# Mutations in an antibody Fv designed against an immunity protein 63 domain

The target was an immunity protein 63 domain-containing protein from Streptosporangiaceae.

Target (residues unprefixed): MSEARAATEKLHAELHGLGVTTAYEVGDDETISVWIGLVVRYRDGFYRWQEGPVKRRHLGTDPVGCAMRVARRYQELQADIPLWWDDLARELRGAPVQDYP

Starting Fv (heavy chain H:, light chain L:, each numbered sequentially): VH: EVQLVQSGAEVKKPGSSVKVSCKASGGSILYAPTSWVRQAPGQGLEWMGGIILVLNKINYAQKFQGRVTITADESTSTAYMELSSLRSEDTAVYYCARLNSKYTPEEIWGQGTLVTVSS VL: NFMLTQPHSVSESPGKTVTISCTRSSGSIGSAYVYWYQQRPGSAPTTVIYRNSNRPSGVPDRFSGSIDSSSNSASLTISGLKTEDEADYYCQSGEGPFSIHVFGGGTKLTVL

The two are predicted to dock like this:
């Protein structure tokens, strides 16, 4: 098992333990998708993600601490979702968008 | 009610830069794209670029590529547009516009910022 | 890139109906949403139509938007014209709400 796969498995488990059940491991063994705009990648001994333009990193030996920081960001993102966001999110991903007032 | 409040009018010399701010007084700037649009005296509306902050994704109109920088600060709910290498033809009112972040995806507009470029 | 062409000006009497066209030069008008903005002198634009045909809250139902694929155009129709409708009107389109945006040249509506 690679260092990256082990680190992502640990972080994934910690996130689920915090109730962040939207998190899933991507098939590249180094990436966890948590939410739109919240993707964590393990590289060079660190968990790395962005909060808008702000780059974040956390030591790969501390998945518990990383999960707490990522979960806090997830909660911030959940608080601000517009009613129309699902349509925009599908459009940004290239999926069909229903007409909507 | 969501409002966009822009920074005040500026007078600039050719060759300098200007940075215009656009603060949202309600709703989040995370999800809603923010656009920058200018209008020269007696002219129509011209799109300059836009940002969707949650993705840190920025697009620029080809005409302004290389001269315009669009940024935003989540903590202050403020977007910025900086235009460099100013010339007299950059004299215009600069607007920010943003999708309504709560109910419908229509754009709301800031009050505009007059930038005058003169020697 | 494409252009959006609007008539320079239109005029009509109070109580009548006016239609402002917005013709796309290349690619299909239906490939992206069309937005319409009203701008009075000295004021910022305001949205009167979003996503082809929808009205924001507070915009009267006498404002309507439509798409015509055969002429590759969008239209803003204002019925029951009032003197307060006298303004400049702009169409705008592009590839979705975050893509490249293109504005039409604008139309001055005069209510005689």
């Amino acid at each position: 098992m690679s260092e990256a796969r082990a680190a992502t498995e640990k972080l994934h488990a910690e996130l689920h333990g915090l109730g962040v059940t939207t998190a899933y491991e991507v098939g590249d063994d180094e990436t966890i998708s948590v939410w739109i705009g919240l993707v964590v990648r393990y590289r060079d001994g660190f968990y790395r993600w962005q909060e808008g333009p702000v780059k974040r990193r956390h030591l790969g030996t501390d998945p518990v601490g990383c999960a707490m920081r990522v979960a806090r960001r997830y909660q911030e993102l959940q608080a601000d979702i517009p009613l129309w966001w699902d349509d925009l999110a599908r459009e940004l991903r290239g999926a069909p968008v229903q007409d909507y007032p | 009610e969501v409002q966009l409040v822009q920074s005040g009018a500026e007078v600039k010399k050719p060759g300098s830069s200007v940075k215009v701010s656009c603060k949202a007084s309600g709703g989040s700037i995370l999800y809603a794209p923010t656009s920058w649009v200018r209008q020269a005296p007696g002219q129509g509306l011209e799109w300059m670029g836009g940002i969707i902050l949650v993705l840190n994704k920025i697009n620029y109109a080809q005409k302004f590529q290389g001269r315009v920088t669009i940024t935003a600060d989540e903590s202050t709910s403020t977007a910025y547009m900086e235009l460099s290498s100013l010339r007299s033809e950059d004299t215009a009112v600069y607007y920010c516009a943003r999708l309504n972040s709560k109910y419908t995806p229509e754009e709301i507009w800031g009050q505009g910022t007059l930038v005058t470029v003169s020697s | 890139n494409f252009m959006l062409t609007q008539p320079h000006s239109v005029s009509e009497s109070p109580g009548k109906t006016v239609t402002i066209s917005c013709t796309r030069s290349s690619g299909s008008i239906g490939s992206a949403y069309v937005y319409w903005y009203q701008q009075r002198p000295g004021s910022a634009p305001t949205t009167v139509i979003y996503r082809n045909s929808n009205r924001p809250s507070g915009v009267p139902d006498r404002f309507s938007g439509s798409i015509d694929s055969s002429s590759n155009s969008a239209s803003l129709t204002i019925s029951g014209l009032k003197t307060e409708d006298e303004a400049d009107y702009y169409c705008q389109s592009g590839e979705g709400p975050f893509s490249i945006h293109v504005f039409g040249g604008g139309t001055k509506l005069t209510v005689l």

All structures and binding outcomes were computational estimates, and none was measured.

## 1. H:L55->W

H:L55 in CDR-H2 lay against I36. The tryptophan mutant seemed, by prediction, to bind less strongly than the starting design and was dropped. It added contact with L92, and L:Y33 met E91, so the contacts did not explain the decline.

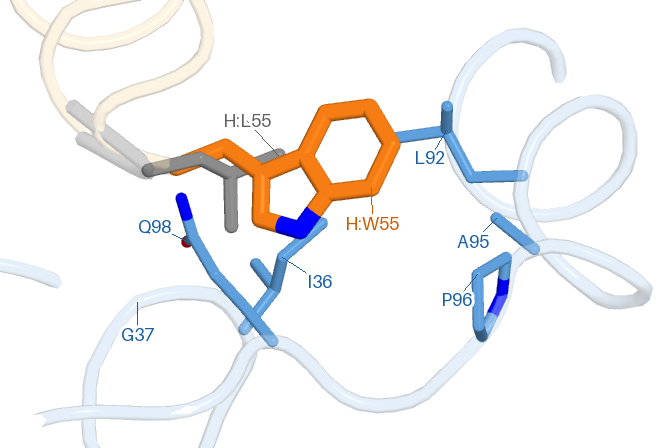
H:L55->W (old side chain gray, new orange) with target I36, G37 and L92 (blue). These views use one predicted model apiece and draw its polar contacts as dashes; only those that persist from model to model count as bonds in the text.

## 2. L:G30->W

L:G30 in CDR-L1 had no persistent target contact. Following the mutation, the Fv was predicted to bind more tightly and became the current lead. The indole rested against Q98 and Y100, probably anchoring the target's C-terminal tail. L:R51 also gained contact with D87, and L:F98 with L88.

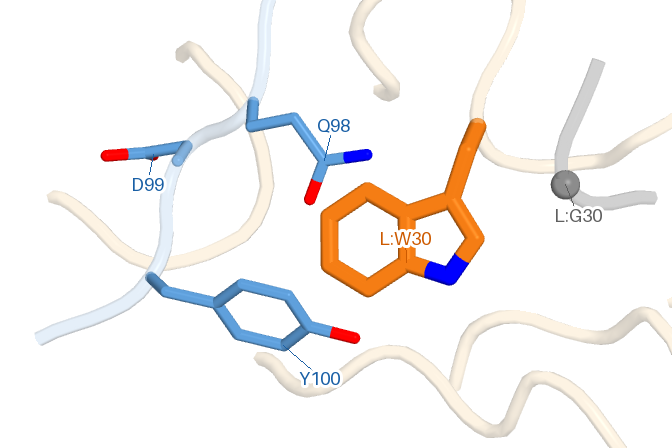
L:G30->W with Q98, D99 and Y100.

## 3. H:N56->D and H:L99->P

H:N56 in CDR-H2 contacted G52 and P53, and H:L99 in CDR-H3 contacted W84. With both mutations present, modelled binding appeared enhanced, making this the current lead. Both positions kept their partners while L:F98 left L88, so the gain had no clear cause and could be credited to neither mutation alone.

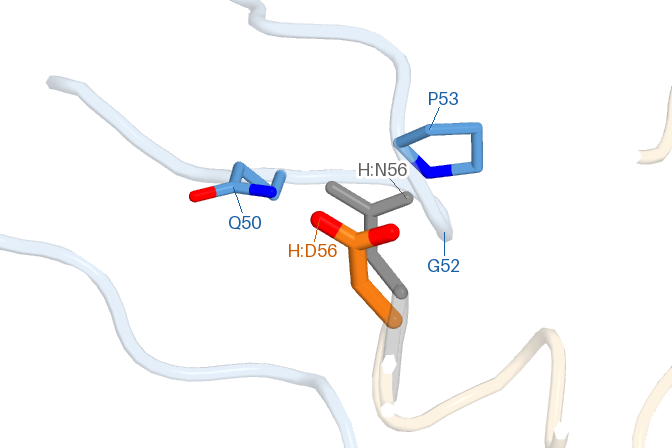
H:N56->D with Q50, G52 and P53.

## 4. H:D56->G and L:W30->G

H:D56 lay against G52 and P53, while L:W30 covered Q98, Y100 and P101 and made a backbone hydrogen bond to Q98. This mutant was predicted to bind far less strongly than the current lead. H:G56 only grazed the target, L:G30 disengaged, and L:A32, L:Y33 and L:N52 lost hydrogen bonds to V97 or Q98. Release of the tail probably contributed.

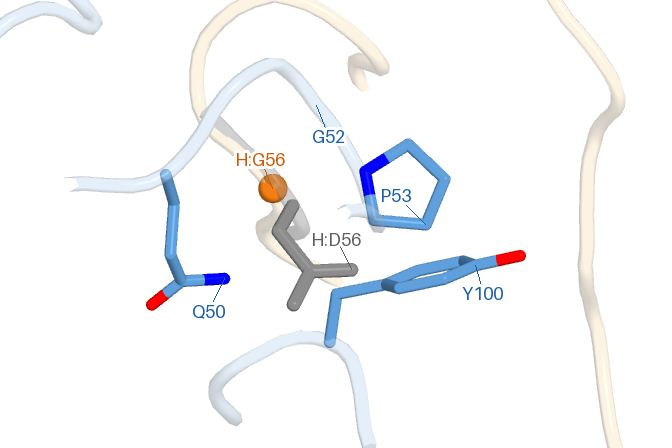
H:D56->G with Q50, G52, P53 and Y100.

## 5. H:T104->W

H:T104 in CDR-H3 only brushed W84. Following the mutation, the Fv was expected to bind about as tightly as the current lead, which was retained. The tryptophan made equally marginal contact, suggesting that its bulk lay outside the interface.

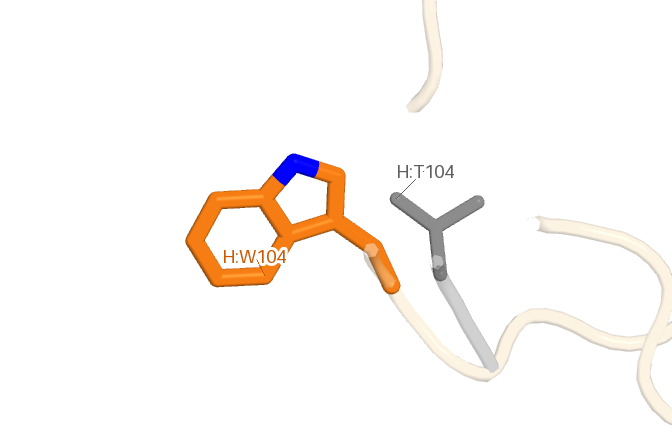
H:T104->W, with the earlier binder superposed on the new pose.

## 6. H:L55->F

H:L55 contacted I36. In the presence of phenylalanine, computed binding appeared diminished. The ring nevertheless reached I36, G37, W85 and L92, and L:P97 met L88. Since both aromatics added contacts yet fared worse, the site may accommodate the smaller leucine more easily.

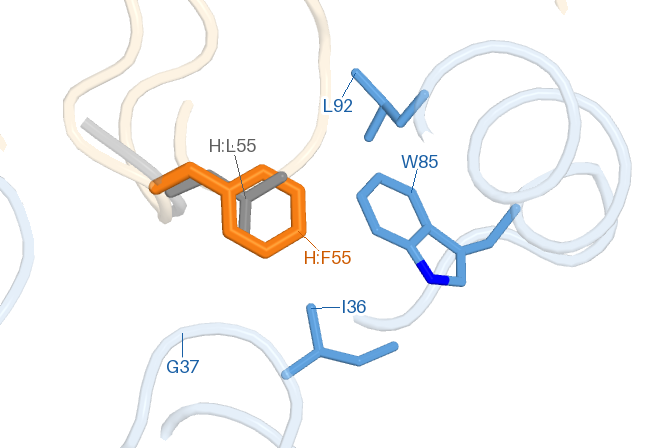
H:L55->F with I36, G37, W85 and L92.

## 7. H:I52->S and L:S99->R

H:I52 in CDR-H2 nestled against W85, L88 and L92, and L:S99 in CDR-L3 hydrogen-bonded to E91. The mutant seemed in the model to bind far less strongly than the current lead. No reliable complex was obtained. Serine may have left the hydrophobic helix face uncovered, or arginine may have been too large beside E91.

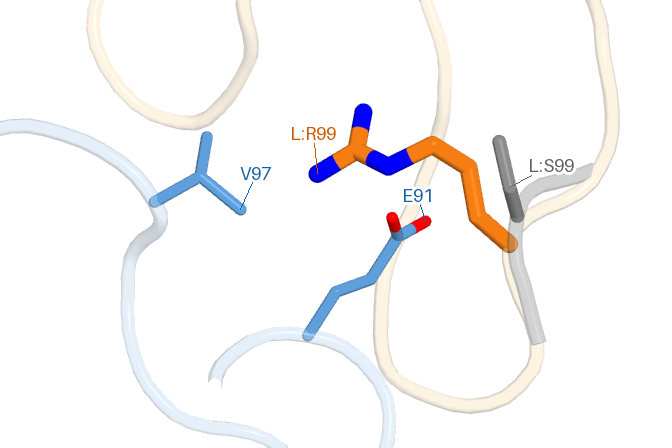
L:S99->R superposed on the earlier pose, with E91 and V97.

## 8. H:K102->F and L:W30->L

H:K102 in CDR-H3 shared a main-chain hydrogen bond with L83, and L:W30 held Q98, Y100 and P101. Following these mutations, the Fv was predicted to bind much less tightly. It could not be placed with confidence. Loss of the broad indole was a plausible cause, although H:F102 may also have contributed.

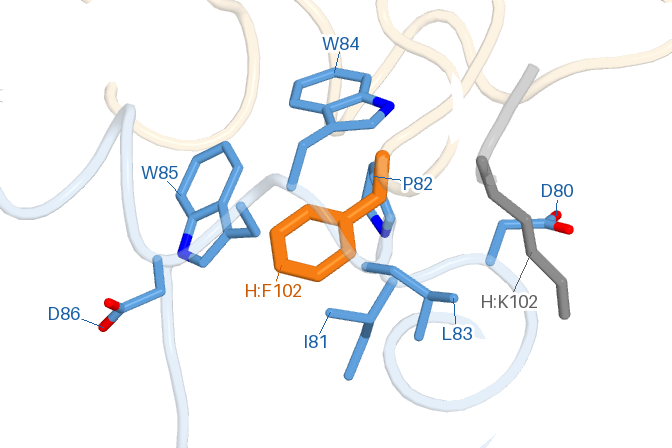
H:K102->F superposed on the earlier pose, with D80 through D86.

## 9. H:K57->I and L:P97->V

H:K57 in CDR-H2 grazed L92, and L:P97 in CDR-L3 grazed E91 and L92. With both replaced, predicted binding appeared unaffected, and neither mutation was kept. H:I57 settled against L92, L:V97 stayed peripheral, and L:F98 gained a backbone hydrogen bond to E91, apparently to little net benefit.

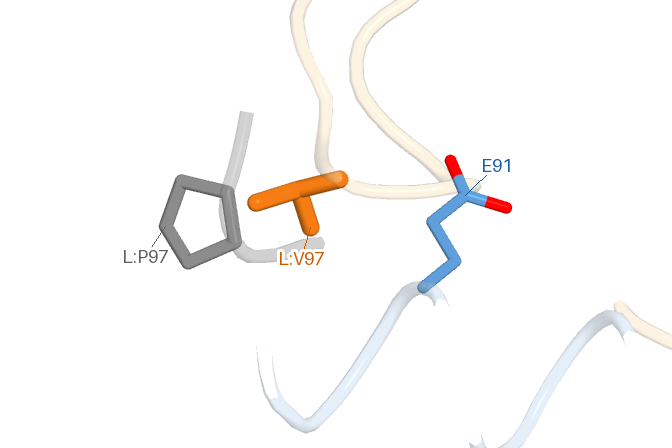
L:P97->V with E91.

## 10. L:Y33->M and L:G96->E

L:Y33 in CDR-L1 lay along V97 and Q98 and hydrogen-bonded to the V97 backbone, while L:G96 in CDR-L3 brushed E91. This mutant was computed to bind less strongly than the current lead. Methionine kept the packing but not the bond, L:E96 made no lasting contact, and L:R51 lost its packing against D87. The missing bond or repulsion from E91 could have been responsible.

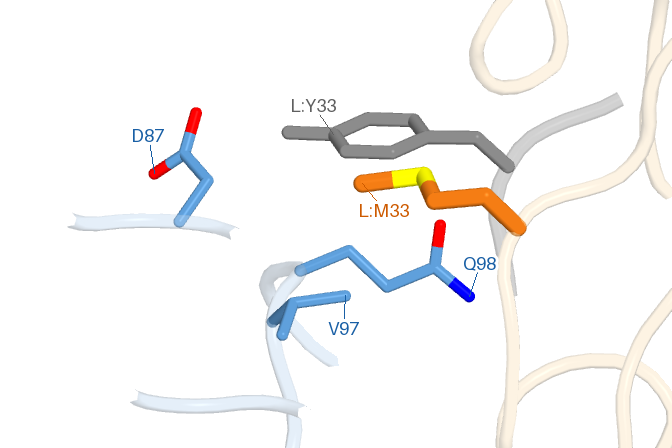
L:Y33->M with D87, V97 and Q98.

## 11. H:K102->L and L:S99->K

H:K102 hydrogen-bonded to the L83 backbone, and L:S99 to E91. Following their replacement, the Fv was expected to bind far less tightly. Its placement was uncertain. A long cation at L:99 had again accompanied a steep decline despite the nearby glutamate, but was never tested alone.

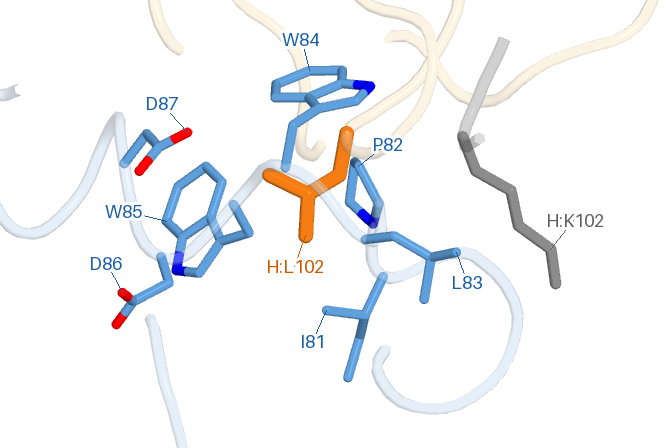
H:K102->L superposed on the earlier pose, with I81 through D87.

## 12. H:P99->A and L:W30->Q

H:P99 contacted W84, and L:W30 covered Q98, Y100 and P101. In the presence of both mutations, modelled binding appeared diminished. H:A99 still met W84, to which H:T104 gained a backbone hydrogen bond. However, L:Q30 only skimmed V97, and L:A32, L:Y33 and L:N52 lost their bonds to the tail, again suggesting that the indole supported this network.

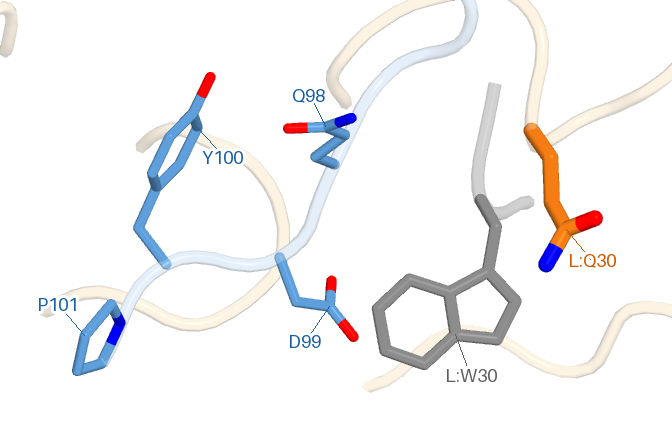
L:W30->Q with Q98, D99, Y100 and P101.

## 13. H:T104->F

H:T104 sat at the edge of W84. The phenylalanine mutant seemed, by prediction, to bind about as strongly as the current lead and was not retained. Like tryptophan, it scarcely reached W84, implying little role for this side chain.

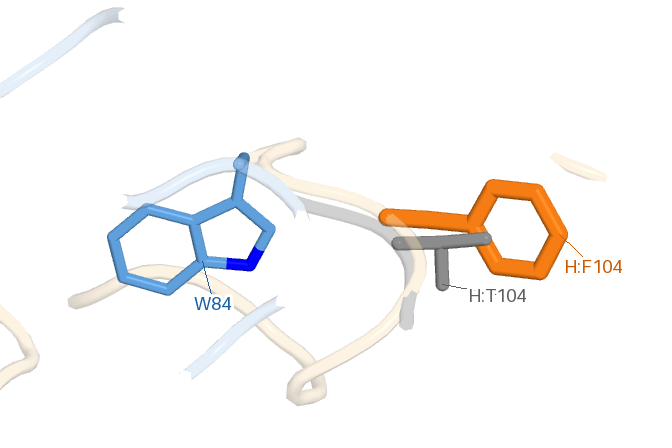
H:T104->F with W84.

## 14. L:R51->H

L:R51 in CDR-L2 lay against D87 and formed a salt bridge with it. Following the mutation, the Fv was predicted to bind about as tightly as the current lead, which stood. Histidine made only faint contact with D87, so the bridge seemed dispensable, perhaps because water competed for both charges.

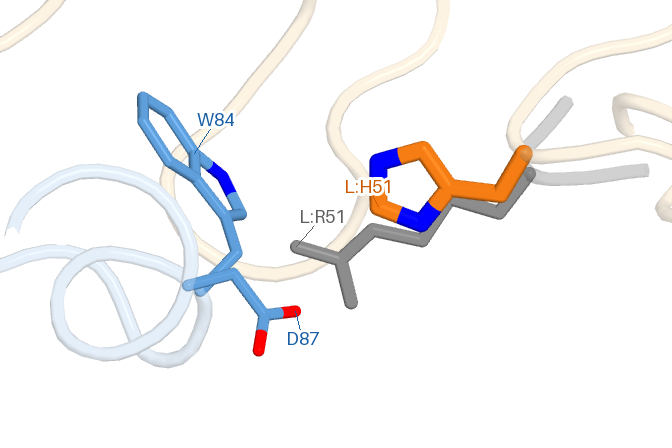
L:R51->H with W84 and D87.

## 15. H:S28->D and H:K102->R

H:S28 in CDR-H1 contacted D80, and H:K102 bonded to the L83 backbone. With both mutations present, computed binding appeared greatly diminished. H:R102 kept that bond, contacted P82 and formed a salt bridge with D80, whereas H:D28 largely withdrew from D80. Repulsion between the aspartates was plausible, although every mutant replacing H:K102 had fared far worse.

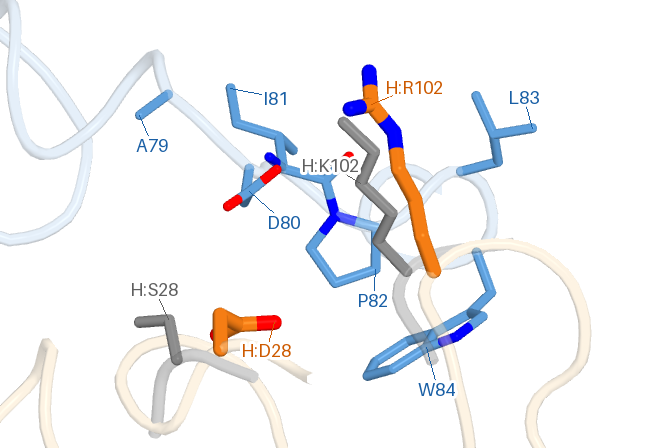
H:K102->R and H:S28->D with A79 through W84.

## 16. H:Y31->R and L:S31->R

H:Y31 in CDR-H1 sat among D80, I81, P82 and W85 and hydrogen-bonded to the L77 backbone. L:S31 in CDR-L1 brushed V97 and Y100. This mutant was predicted to bind far less strongly than the current lead. No dependable pose emerged. Arginine probably suited the tyrosine's largely nonpolar site poorly, though the two mutations were not separated.

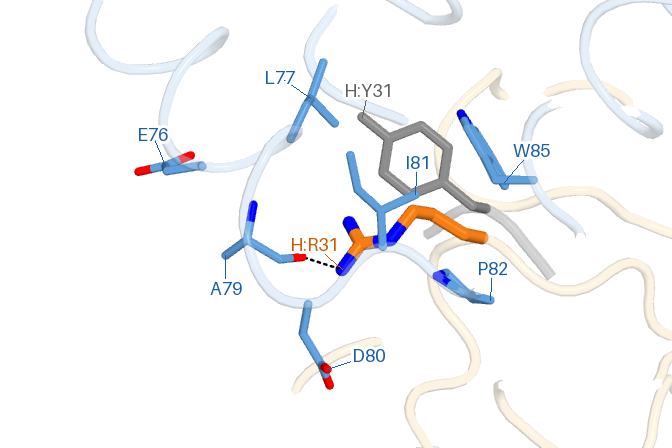
H:Y31->R superposed on the earlier pose, with L77, D80, I81, P82 and W85.

## 17. L:A32->G and L:P97->T

L:A32 in CDR-L1 made a backbone hydrogen bond to Q98, and L:P97 grazed E91 and L92. Following these mutations, the Fv was expected to bind more tightly and became the current lead. L:G32 kept its bond, and L:R51 lost its packing against D87. L:T97 met L88 and hydrogen-bonded to E91 through both backbone and hydroxyl, a plausible but unisolated source of the gain.

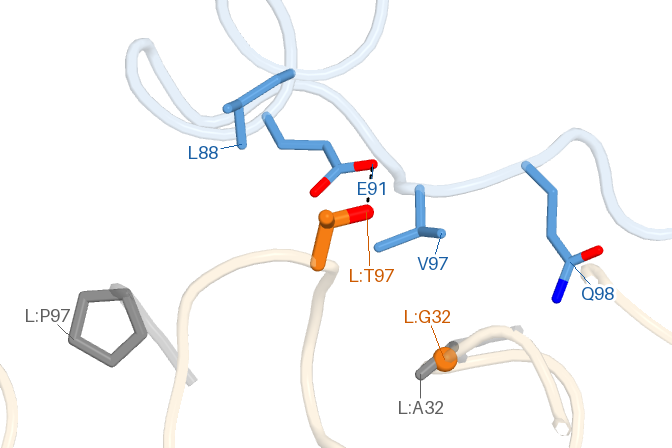
L:P97->T and L:A32->G with L88, E91, V97 and Q98, the earlier binder superposed on the new pose.

## Final design and target preferences

Mutant 17 was the best design and was predicted to bind far more strongly than the starting Fv. It carried H:N56->D, H:L99->P, L:G30->W, L:A32->G and L:P97->T.

Final Fv: VH: EVQLVQSGAEVKKPGSSVKVSCKASGGSILYAPTSWVRQAPGQGLEWMGGIILVLDKINYAQKFQGRVTITADESTSTAYMELSSLRSEDTAVYYCARPNSKYTPEEIWGQGTLVTVSS VL: NFMLTQPHSVSESPGKTVTISCTRSSGSIWSGYVYWYQQRPGSAPTTVIYRNSNRPSGVPDRFSGSIDSSSNSASLTISGLKTEDEADYYCQSGEGTFSIHVFGGGTKLTVL

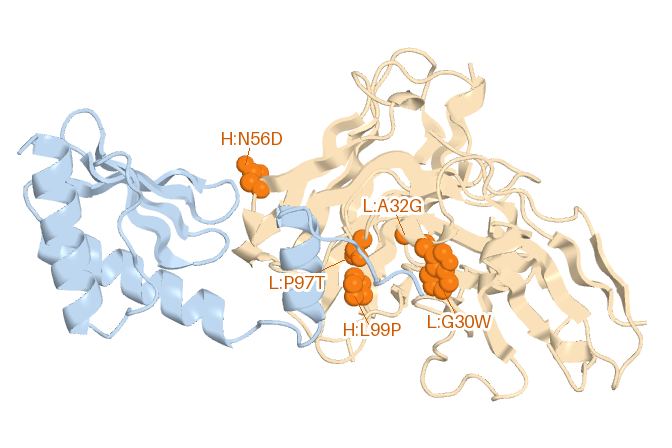
The final complex, with the target pale blue, the binder pale orange and side chains differing from the start as orange spheres.

The predictions favored nonpolar coverage of W84, W85, L88 and L92, supplied by aromatic H:Y31, aliphatic H:I52 and prolines at H:33, H:99 and H:105. On the tail they favored tryptophan at L:30, the only gain isolated by a single mutation, with hydrogen bonds from L:G32, L:Y33 and L:N52. Paired mutations supported small polar residues at H:56, beside G52 and P53, and at L:97, beside E91.

H:104 and L:51 tolerated the replacements tried, whereas aromatics at H:55 were disfavored. On the evidence of double mutants only, the predictions also disfavored replacing H:Y31, H:I52, H:K102 or L:Y33, long cations at L:99, and new acidic residues beside D80 or E91.